The starting design was a 119-residue nanobody (VHH) directed at a DUF5615 domain-containing protein from Bacteroidota. All structures and outcomes described here were computed, and none was tested experimentally.

Target sequence: MKILLDANLSWRLVGLLADHFEDVKHVDRCGLPVPASDQQVWEWAKSNGFAILTCDEDFYHLVLQKGFPPKVVLLKLGNRRTRSIAQVLVSHAEELREFERDPNLGLLEIVS

Starting design: QVKLEESGGGLVQAGRSLRLSCAASEHLSSLLVLGWFRQAPGKERESVAVIDRREDTISYADSVKGRFTISRDNAKKTLYLQMNSLKPEDTAVYYCAALTSGRLRQLSWGQGTQVTVSS

This is the structural model for those sequences.
Amino acid sequence: MKILLDANLSWRLVGLLADHFEDVKHVDRCGLPVPASDQQVWEWAKSNGFAILTCDEDFYHLVLQKGFPPKVVLLKLGNRRTRSIAQVLVSHAEELREFERDPNLGLLEIVS
Amino acid sequence: QVKLEESGGGLVQAGRSLRLSCAASEHLSSLLVLGWFRQAPGKERESVAVIDRREDTISYADSVKGRFTISRDNAKKTLYLQMNSLKPEDTAVYYCAALTSGRLRQLSWGQGTQVTVSS
């Protein structure tokens, strides 16, 4: 699973997740403008075969309007430190891989 | 995960009507989002009609407003799409989709049903 982290998530997640996923990138460090618009993030993720990992419900609305790819993982975890977010994601790593492989799933919400 | 099965597709003349059904494996009241999407040949999948219970909204694509109606029958666990005044541009595979509830919510899709509108 290749993961593109949205701007509202710390770029430090890249290092914390790197050993658990095929590739992890952050929108501020992948060649996109800083800041990138939601549309630019969407098209980059689609073109490069990345799933978008975000706390921003705007991407949920984009999935409903445009379908997939890209697939979206939406975090509804409340206010958490970066390490806590990483622990939640790592704890669900197999479910995330199953989600990525399923041709009938376009959105996963992780709720605390 | 919820299982979704579309039916009611087929070949129909332009200007006529067709009703699609989507049978769900769960009660519709446990699903947070229910919707219809379509994919025409060589095009990306697009939203057609969506019931979002979290936002208490029903939305339609501009191209189908006034012609298509989404509805549900909770007793039958069935989502419907009434398609009136069909146009050749409505030719697509139509997919049912649902967002499950819980801590890991999945947006599941059915296998699709073909709708072909002839002139």
């Amino acid at each position: 699973m290749k993961i593109l982290l949205d701007a509202n998530l710390s770029w430090r997640l890249v290092g914390l997740l790197a050993d658990h996923f095929e590739d992890v990138k952050h929108v501020d460090r992948c060649g996109l403008p800083v800041p990138a618009s939601d549309q630019q993030v969407w098209e980059w993720a689609k073109s490069n075969g990345f799933a978008i990992l975000t706390c921003d419900e705007d991407f949920y609305h984009l999935v409903l309007q445009k379908g997939f790819p890209p697939k979206v993982v939406l975090l509804k975890l409340g206010n958490r430190r970066t390490r806590s977010i990483a622990q939640v994601l790592v704890s669900h790593a197999e479910e995330l891989r199953e989600f990525e492989r399923d041709p009938n799933l376009g959105l996963l919400e992780i709720v605390s | 995960q919820v299982k979704l099965e579309e039916s009611g597709g087929g070949l129909v003349q332009a200007g006529r009507s067709l009703r699609l059904s989507c049978a769900a494996s769960e009660h519709l009241s446990s699903l947070l989002v229910l919707g219809w999407f379509r994919q025409a040949p060589g095009k990306e999948r697009e939203s057609v009609a969506v019931i979002d219970r979290r936002e208490d909204t029903i939305s339609y694509a501009d191209s189908v407003k006034g012609r298509f109606t989404i509805s549900r029958d909770n007793a039958k666990k069935t989502l419907y799409l009434q398609m009136n005044s069909l146009k050749p541009e409505d030719t697509a595979v139509y997919y049912c989709a649902a967002l499950t509830s819980g801590r890991l919510r999945q947006l599941s899709w059915g296998q699709g049903t073909q709708v072909t509108v002839s002139s």

Residues are numbered sequentially along each chain, not by an antibody scheme. The binder's CDR3 ran alongside a target strand, with R103, R105 and L107 forming backbone hydrogen bonds to target V111, E109 and G106/L107, respectively. Binder R105 and R54 (CDR2) formed salt bridges with target E109, while framework residues F37 and W109 rested on target L64 and F68. This design was the first reference, and each mutant was built on and compared with the reference then current.

## Mutant 1: D52Y

D52Y, in CDR2, came out behind in the prediction. The aspartate had only grazed target Y60, and the mutant could not be placed reliably. A bulky ring may have been hard to fit beside that helix.

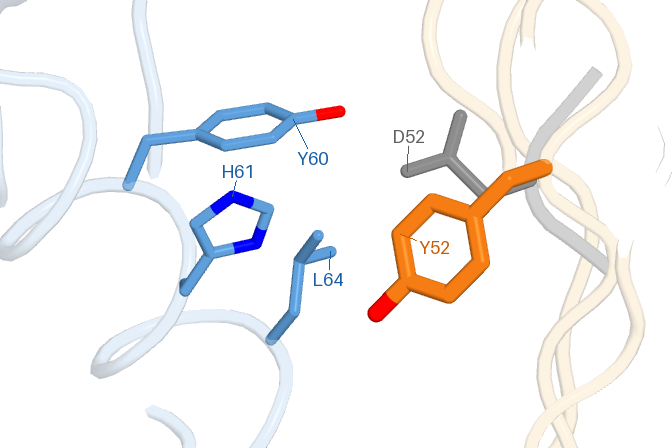
D52Y near target Y60, H61 and L64, with the old side chain gray, the new one orange and target residues blue. The close-ups each come from a single predicted structure, whose polar contacts are dashed; the text follows the consensus of the predictions, so the two can differ.

## Mutant 2: L99V

The CDR3 edit L99V also fell behind the reference. Leucine had lightly touched target Y60, L107 and E109, whereas valine gave no dependable pose. The shorter, β-branched side chain may have supported the loop less well.

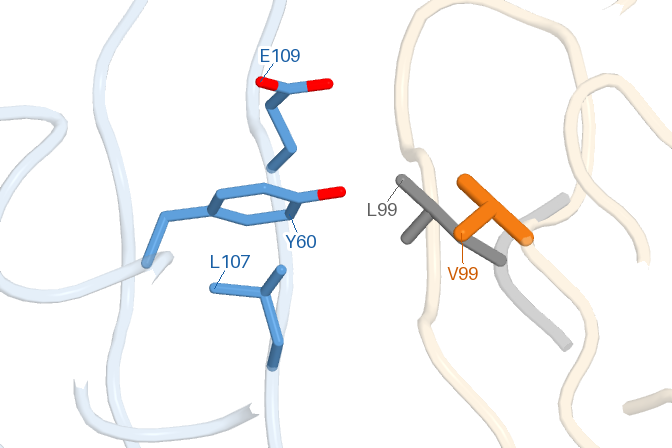
L99V with target Y60, L107 and E109.

## Mutant 3: L99Y

The prediction put L99Y behind. Tyrosine packed against the target residues that leucine had only brushed and hydrogen-bonded to E109, while binder R54 gained a salt bridge to target E57. These added contacts did not explain the loss.

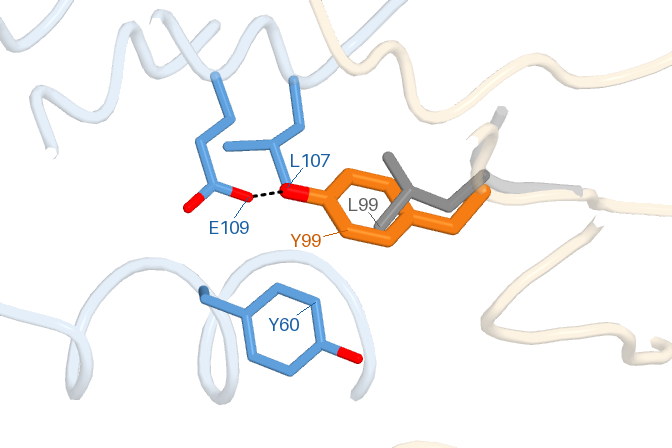
L99Y with target Y60, L107 and E109.

## Mutant 4: R54K+R103P

R54K+R103P came out about level with the reference and was not kept. Lysine preserved the salt bridge to target E109 and packed against Y60, to which arginine had hydrogen-bonded. Proline kept the backbone bond to target V111, presumably through its carbonyl, since it has no amide hydrogen.

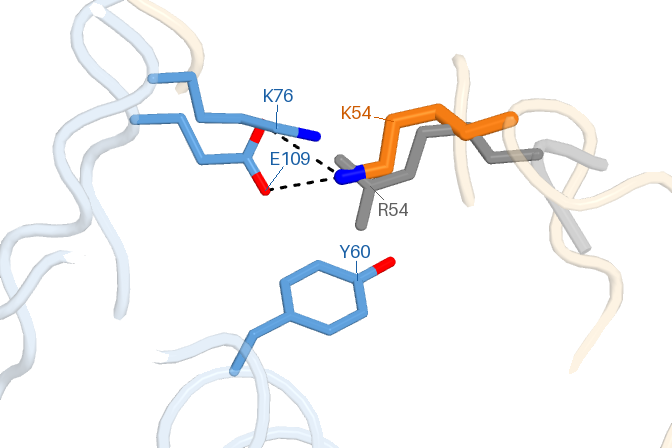
R54K with target Y60, K76 and E109.

## Mutant 5: L107R

L107R landed far behind in the prediction. This CDR3 leucine had lain against target L64 and L107, and with arginine no reliable complex emerged. Burying a charge on that nonpolar patch was probably costly.

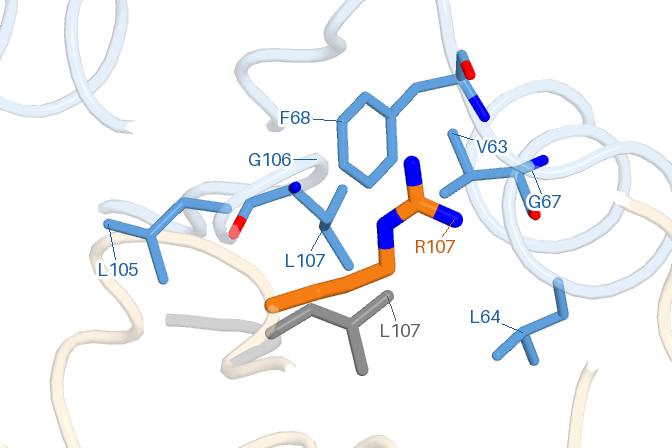
L107R, overlaid on the earlier design's pose, with target residues including V63, L64, F68 and L107.

## Mutant 6: L107S

L107S likewise came out far behind. The binder had no well-defined placement, and a small, polar serine probably could not cover target L64 and L107 as leucine had.

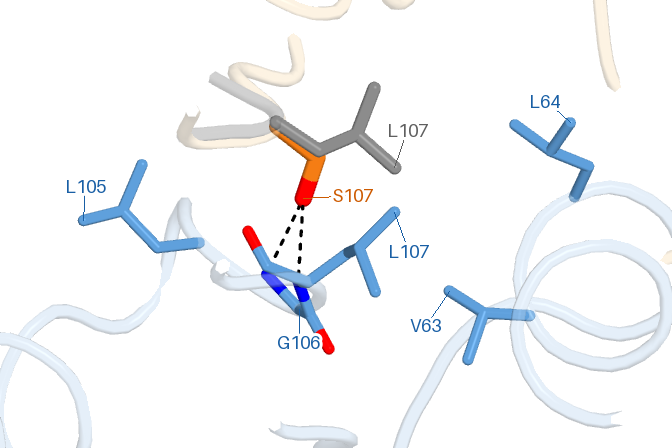
L107S with target V63, L64, L105, G106 and L107.

## Mutant 7: G102N+R105I

The CDR3 pair G102N+R105I trailed the reference. Isoleucine kept the backbone bond and packing with target E109 but gave up the salt bridge and the contact with V111. Asparagine made no steady contact where glycine had skimmed V111, and binder R103 lost its backbone bond to that residue. Either edit could have been responsible.

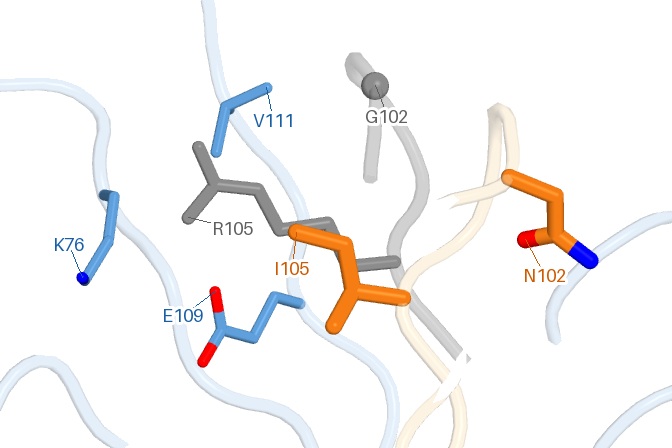
G102N+R105I with target K76, E109 and V111.

## Mutant 8: S108T

S108T came out far ahead in the prediction and became the reference. This CDR3 serine had scarcely reached target N104 and L105, whereas threonine packed against L105. Binder F37 and W109 also gained contact with target G67, and W109 with G106. The extra methyl group and threonine's preference for extended backbones may have seated both loop and framework more closely.

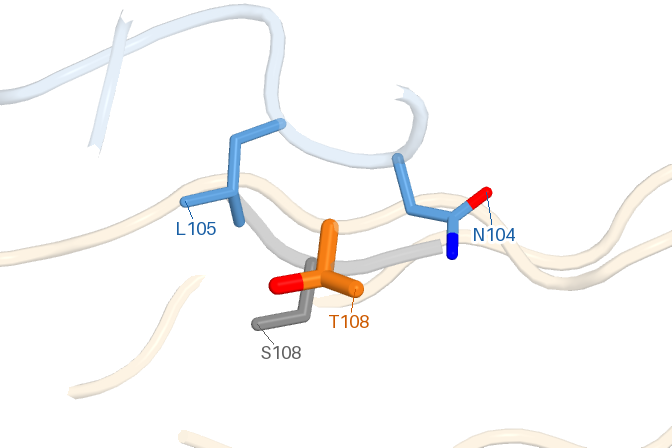
S108T with target N104 and L105.

## Mutant 9: Q106F

Against the new reference, the CDR3 edit Q106F fell far behind. Glutamine had contacted target L105, and phenylalanine reached F99 and L108 as well. However, binder F37 and S47 lost their packing with target G67 and Q65, and binder E55 lost its hydrogen bond to H61. The local gain may have come at the expense of the wider fit.

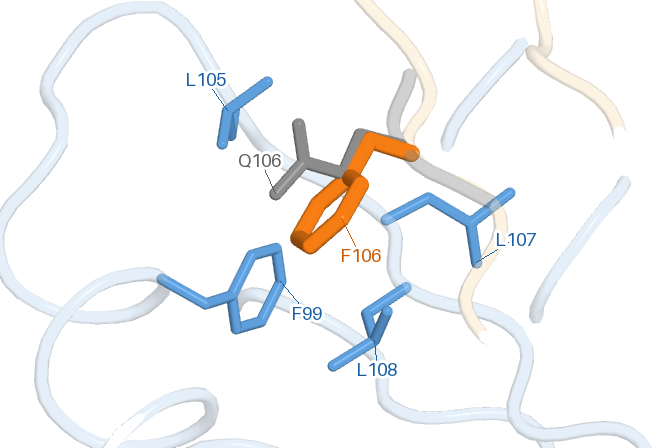
Q106F with target F99, L105, L107 and L108.

## Mutant 10: R105I

On its own, R105I came out far behind in the prediction. The backbone bond to target E109 survived, but the salt bridge and V111 packing disappeared, and binder R54 lost its contacts with target Y60. Arginine's charge and reach apparently outweighed any repulsion from nearby target K76.

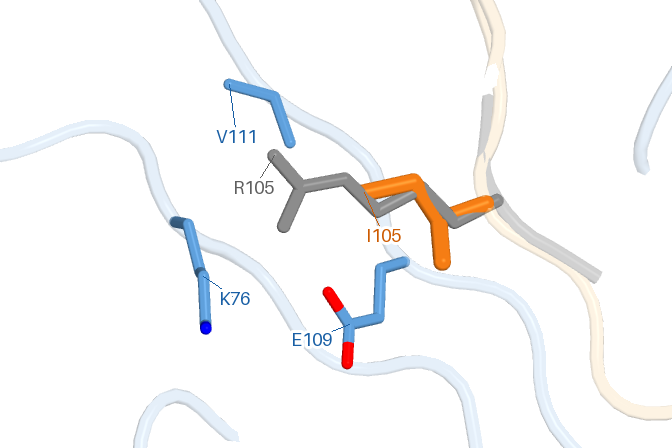
R105I with target K76, E109 and V111.

## Mutant 11: L99S+R105L

L99S+R105L finished far behind. No trustworthy pose was obtained. Removing the charge that paired with target E109 was a plausible cause, although the loss of leucine's light contacts at binder position 99 could have contributed.

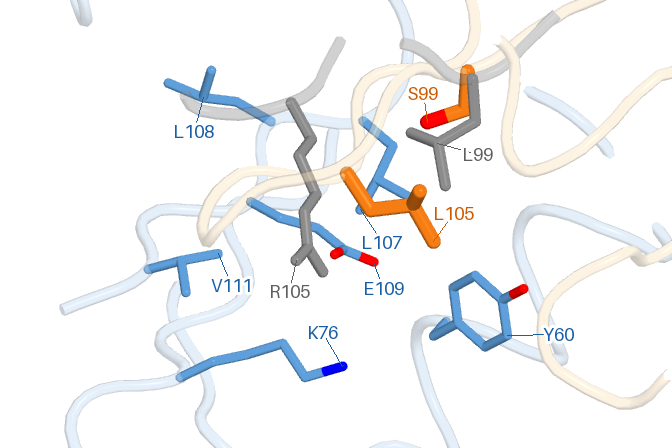
L99S+R105L, overlaid on the earlier design's pose, with target residues including Y60, K76, E109 and V111.

## Mutant 12: R54K+R103L

The prediction placed R54K+R103L far behind. Lysine stayed near the like-charged target K76 but lacked arginine's contacts with Y60 and E109. Leucine kept the backbone bond to target V111 and added packing there, while binder S47 lost its backbone bond to Q65. Together, these changes suggested that the binder had shifted.

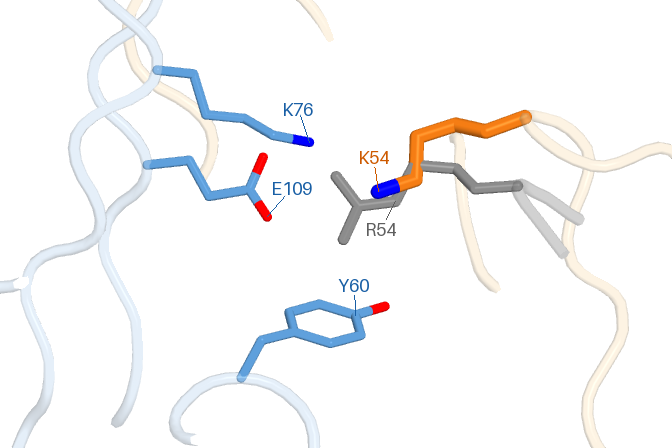
R54K with target Y60, K76 and E109.

## Mutant 13: L107F

L107F came out far behind the reference. Phenylalanine retained the backbone bonds and the contact with target L107, adding V63 and L64, but binder W109 lost contact with target G106. The ring may have been too large to sit between helix and strand without disturbing its neighbors.

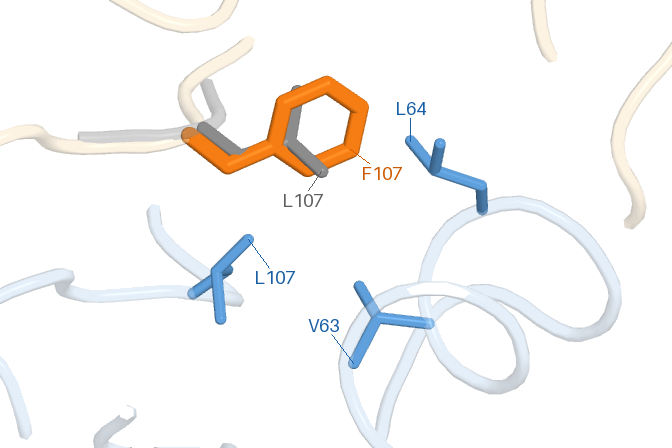
L107F with target V63, L64 and L107.

## Mutant 14: L107I

L107I ended far behind in the prediction. Where leucine had paired with target G106 and L107, its isomer yielded no reliable pose. Side-chain shape therefore seemed to matter here in addition to hydrophobicity.

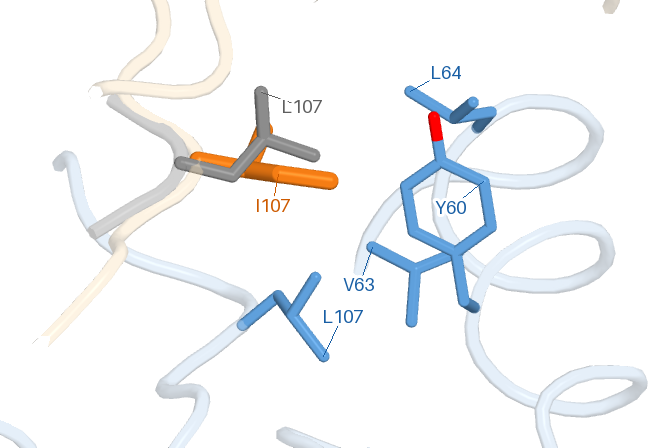
L107I with target Y60, V63, L64 and L107.

## Mutant 15: R54K

R54K alone came out ahead and joined S108T in the reference. Lysine gave up the hydrogen bond to target Y60 but kept the packing there and the E109 salt bridge, and binder E55 gained packing with target H61. The smaller cation may have fitted better, though only in some contexts, given the level result of mutant 4. The comparison also implicated R103L in the decline of mutant 12.

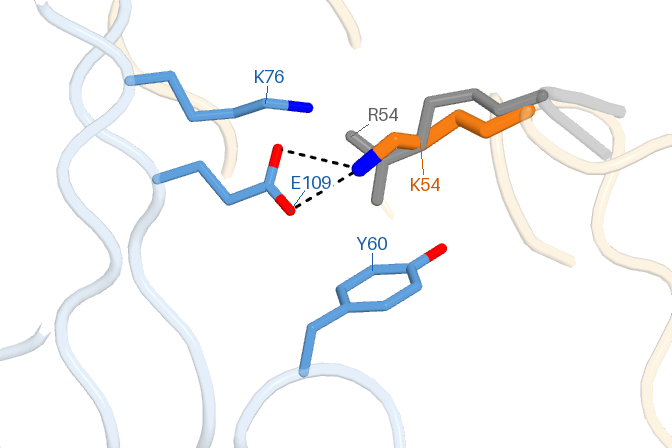
R54K with target Y60, K76 and E109.

## Mutant 16: K54R+Q106G

K54R+Q106G dropped far behind in the prediction. Arginine bridged to target E57 and E109 but lacked lysine's packing against Y60. Glycine made only glancing contacts where glutamine had rested on target L105, and several framework contacts were lost. A more flexible CDR3 may have compounded the cost of reversing R54K.

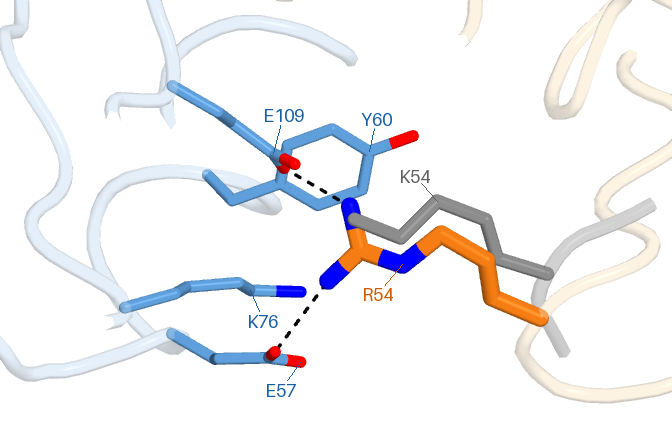
K54R with target E57, Y60, K76 and E109.

## Mutant 17: R103L+R105S

R103L+R105S came out far behind. The arginines had paired with target V111 and E109, and without them the binder's position was uncertain. Earlier mutants cast suspicion on both edits, and their effects could not be separated.

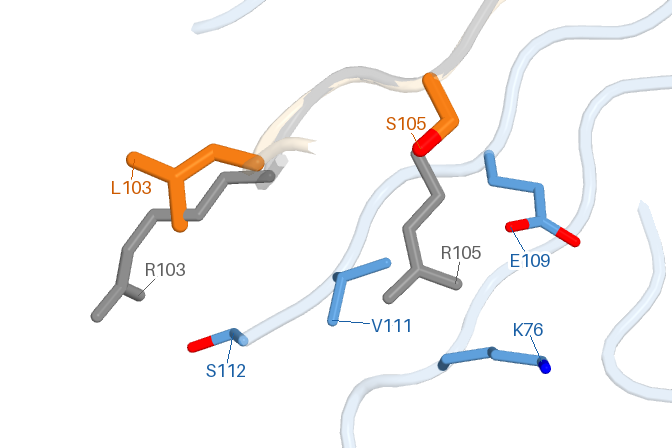
R103L+R105S with target K76, E109, V111 and S112.

## Mutant 18: D56G+Q106Y

D56G+Q106Y moved ahead in the prediction, and both edits were carried forward. Tyrosine extended glutamine's contact with target L105 to F99 and L108, while CDR2 position 56 had no steady target contact before or after. Phenylalanine had reached the same residues and fared poorly, so this packing alone did not explain the gain. The hydroxyl, the D56G edit or the presence of binder K54 could have made the difference.

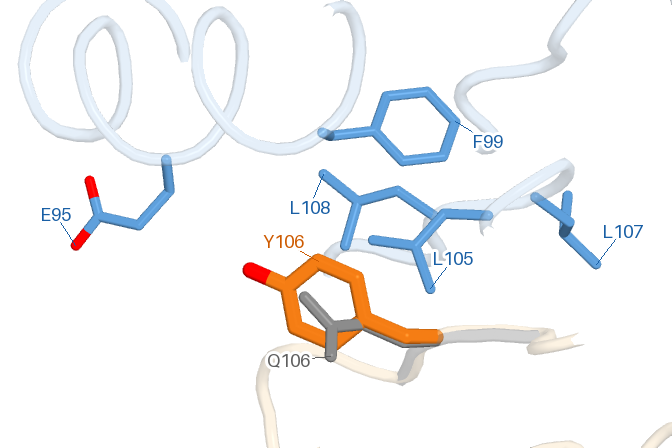
Q106Y with target E95, F99, L105, L107 and L108.

## Mutant 19: K54I+L99D

K54I+L99D came out far behind the reference. The edits removed a salt-bridge partner of target E109 and put an acid where leucine had lain near that glutamate. No dependable pose resulted, plausibly because both changes worsened the charge match.

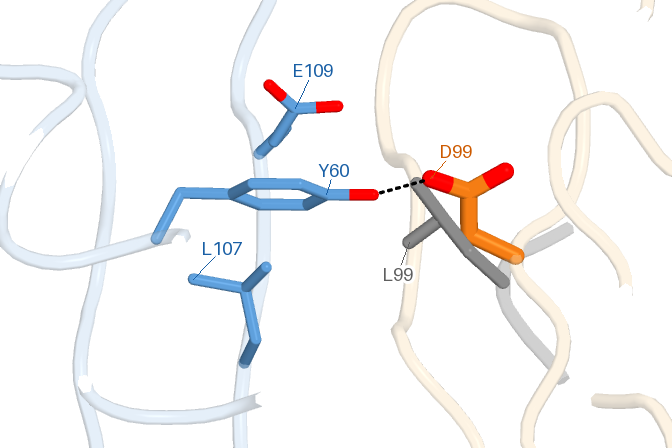
L99D with target Y60, L107 and E109.

## Final design

The best design was mutant 18, which carried R54K+D56G+Q106Y+S108T. It came out far ahead of the starting design, with a confidently predicted interface.

Final sequence: QVKLEESGGGLVQAGRSLRLSCAASEHLSSLLVLGWFRQAPGKERESVAVIDRKEGTISYADSVKGRFTISRDNAKKTLYLQMNSLKPEDTAVYYCAALTSGRLRYLTWGQGTQVTVSS

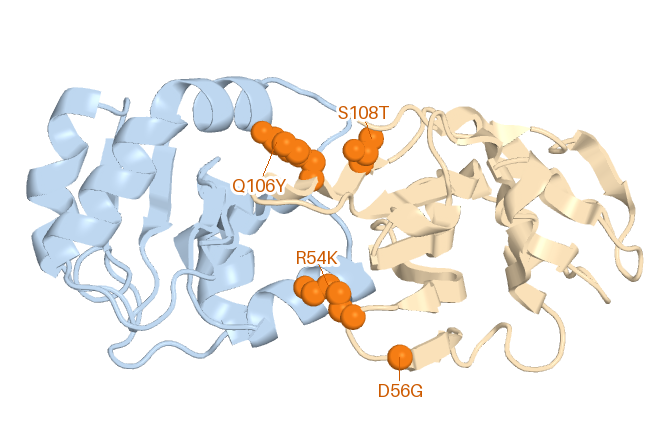
The final complex, with the target pale blue, the binder pale orange and side chains that differ from the start shown as orange spheres.

The predictions favored a binder whose CDR3 paired backbone to backbone with target G106 to V111, supported by framework F37 and W109 against target L64, G67 and F68. Threonine at binder position 108, against target L105, gave the largest gain. Position 107 favored leucine over charged, small, aromatic and β-branched replacements. Tyrosine at 106 was favored together with glycine at 56, although neither was tested alone.

Around target E109, the predictions favored two positive binder side chains, arginine at 105 and lysine at 54. They disfavored uncharged replacements at 105, tyrosine at 52, leucine at 103, phenylalanine at 106 and every mutant that replaced L99. Extra local packing was a poor guide on its own, particularly when framework or CDR2 contacts were lost in exchange.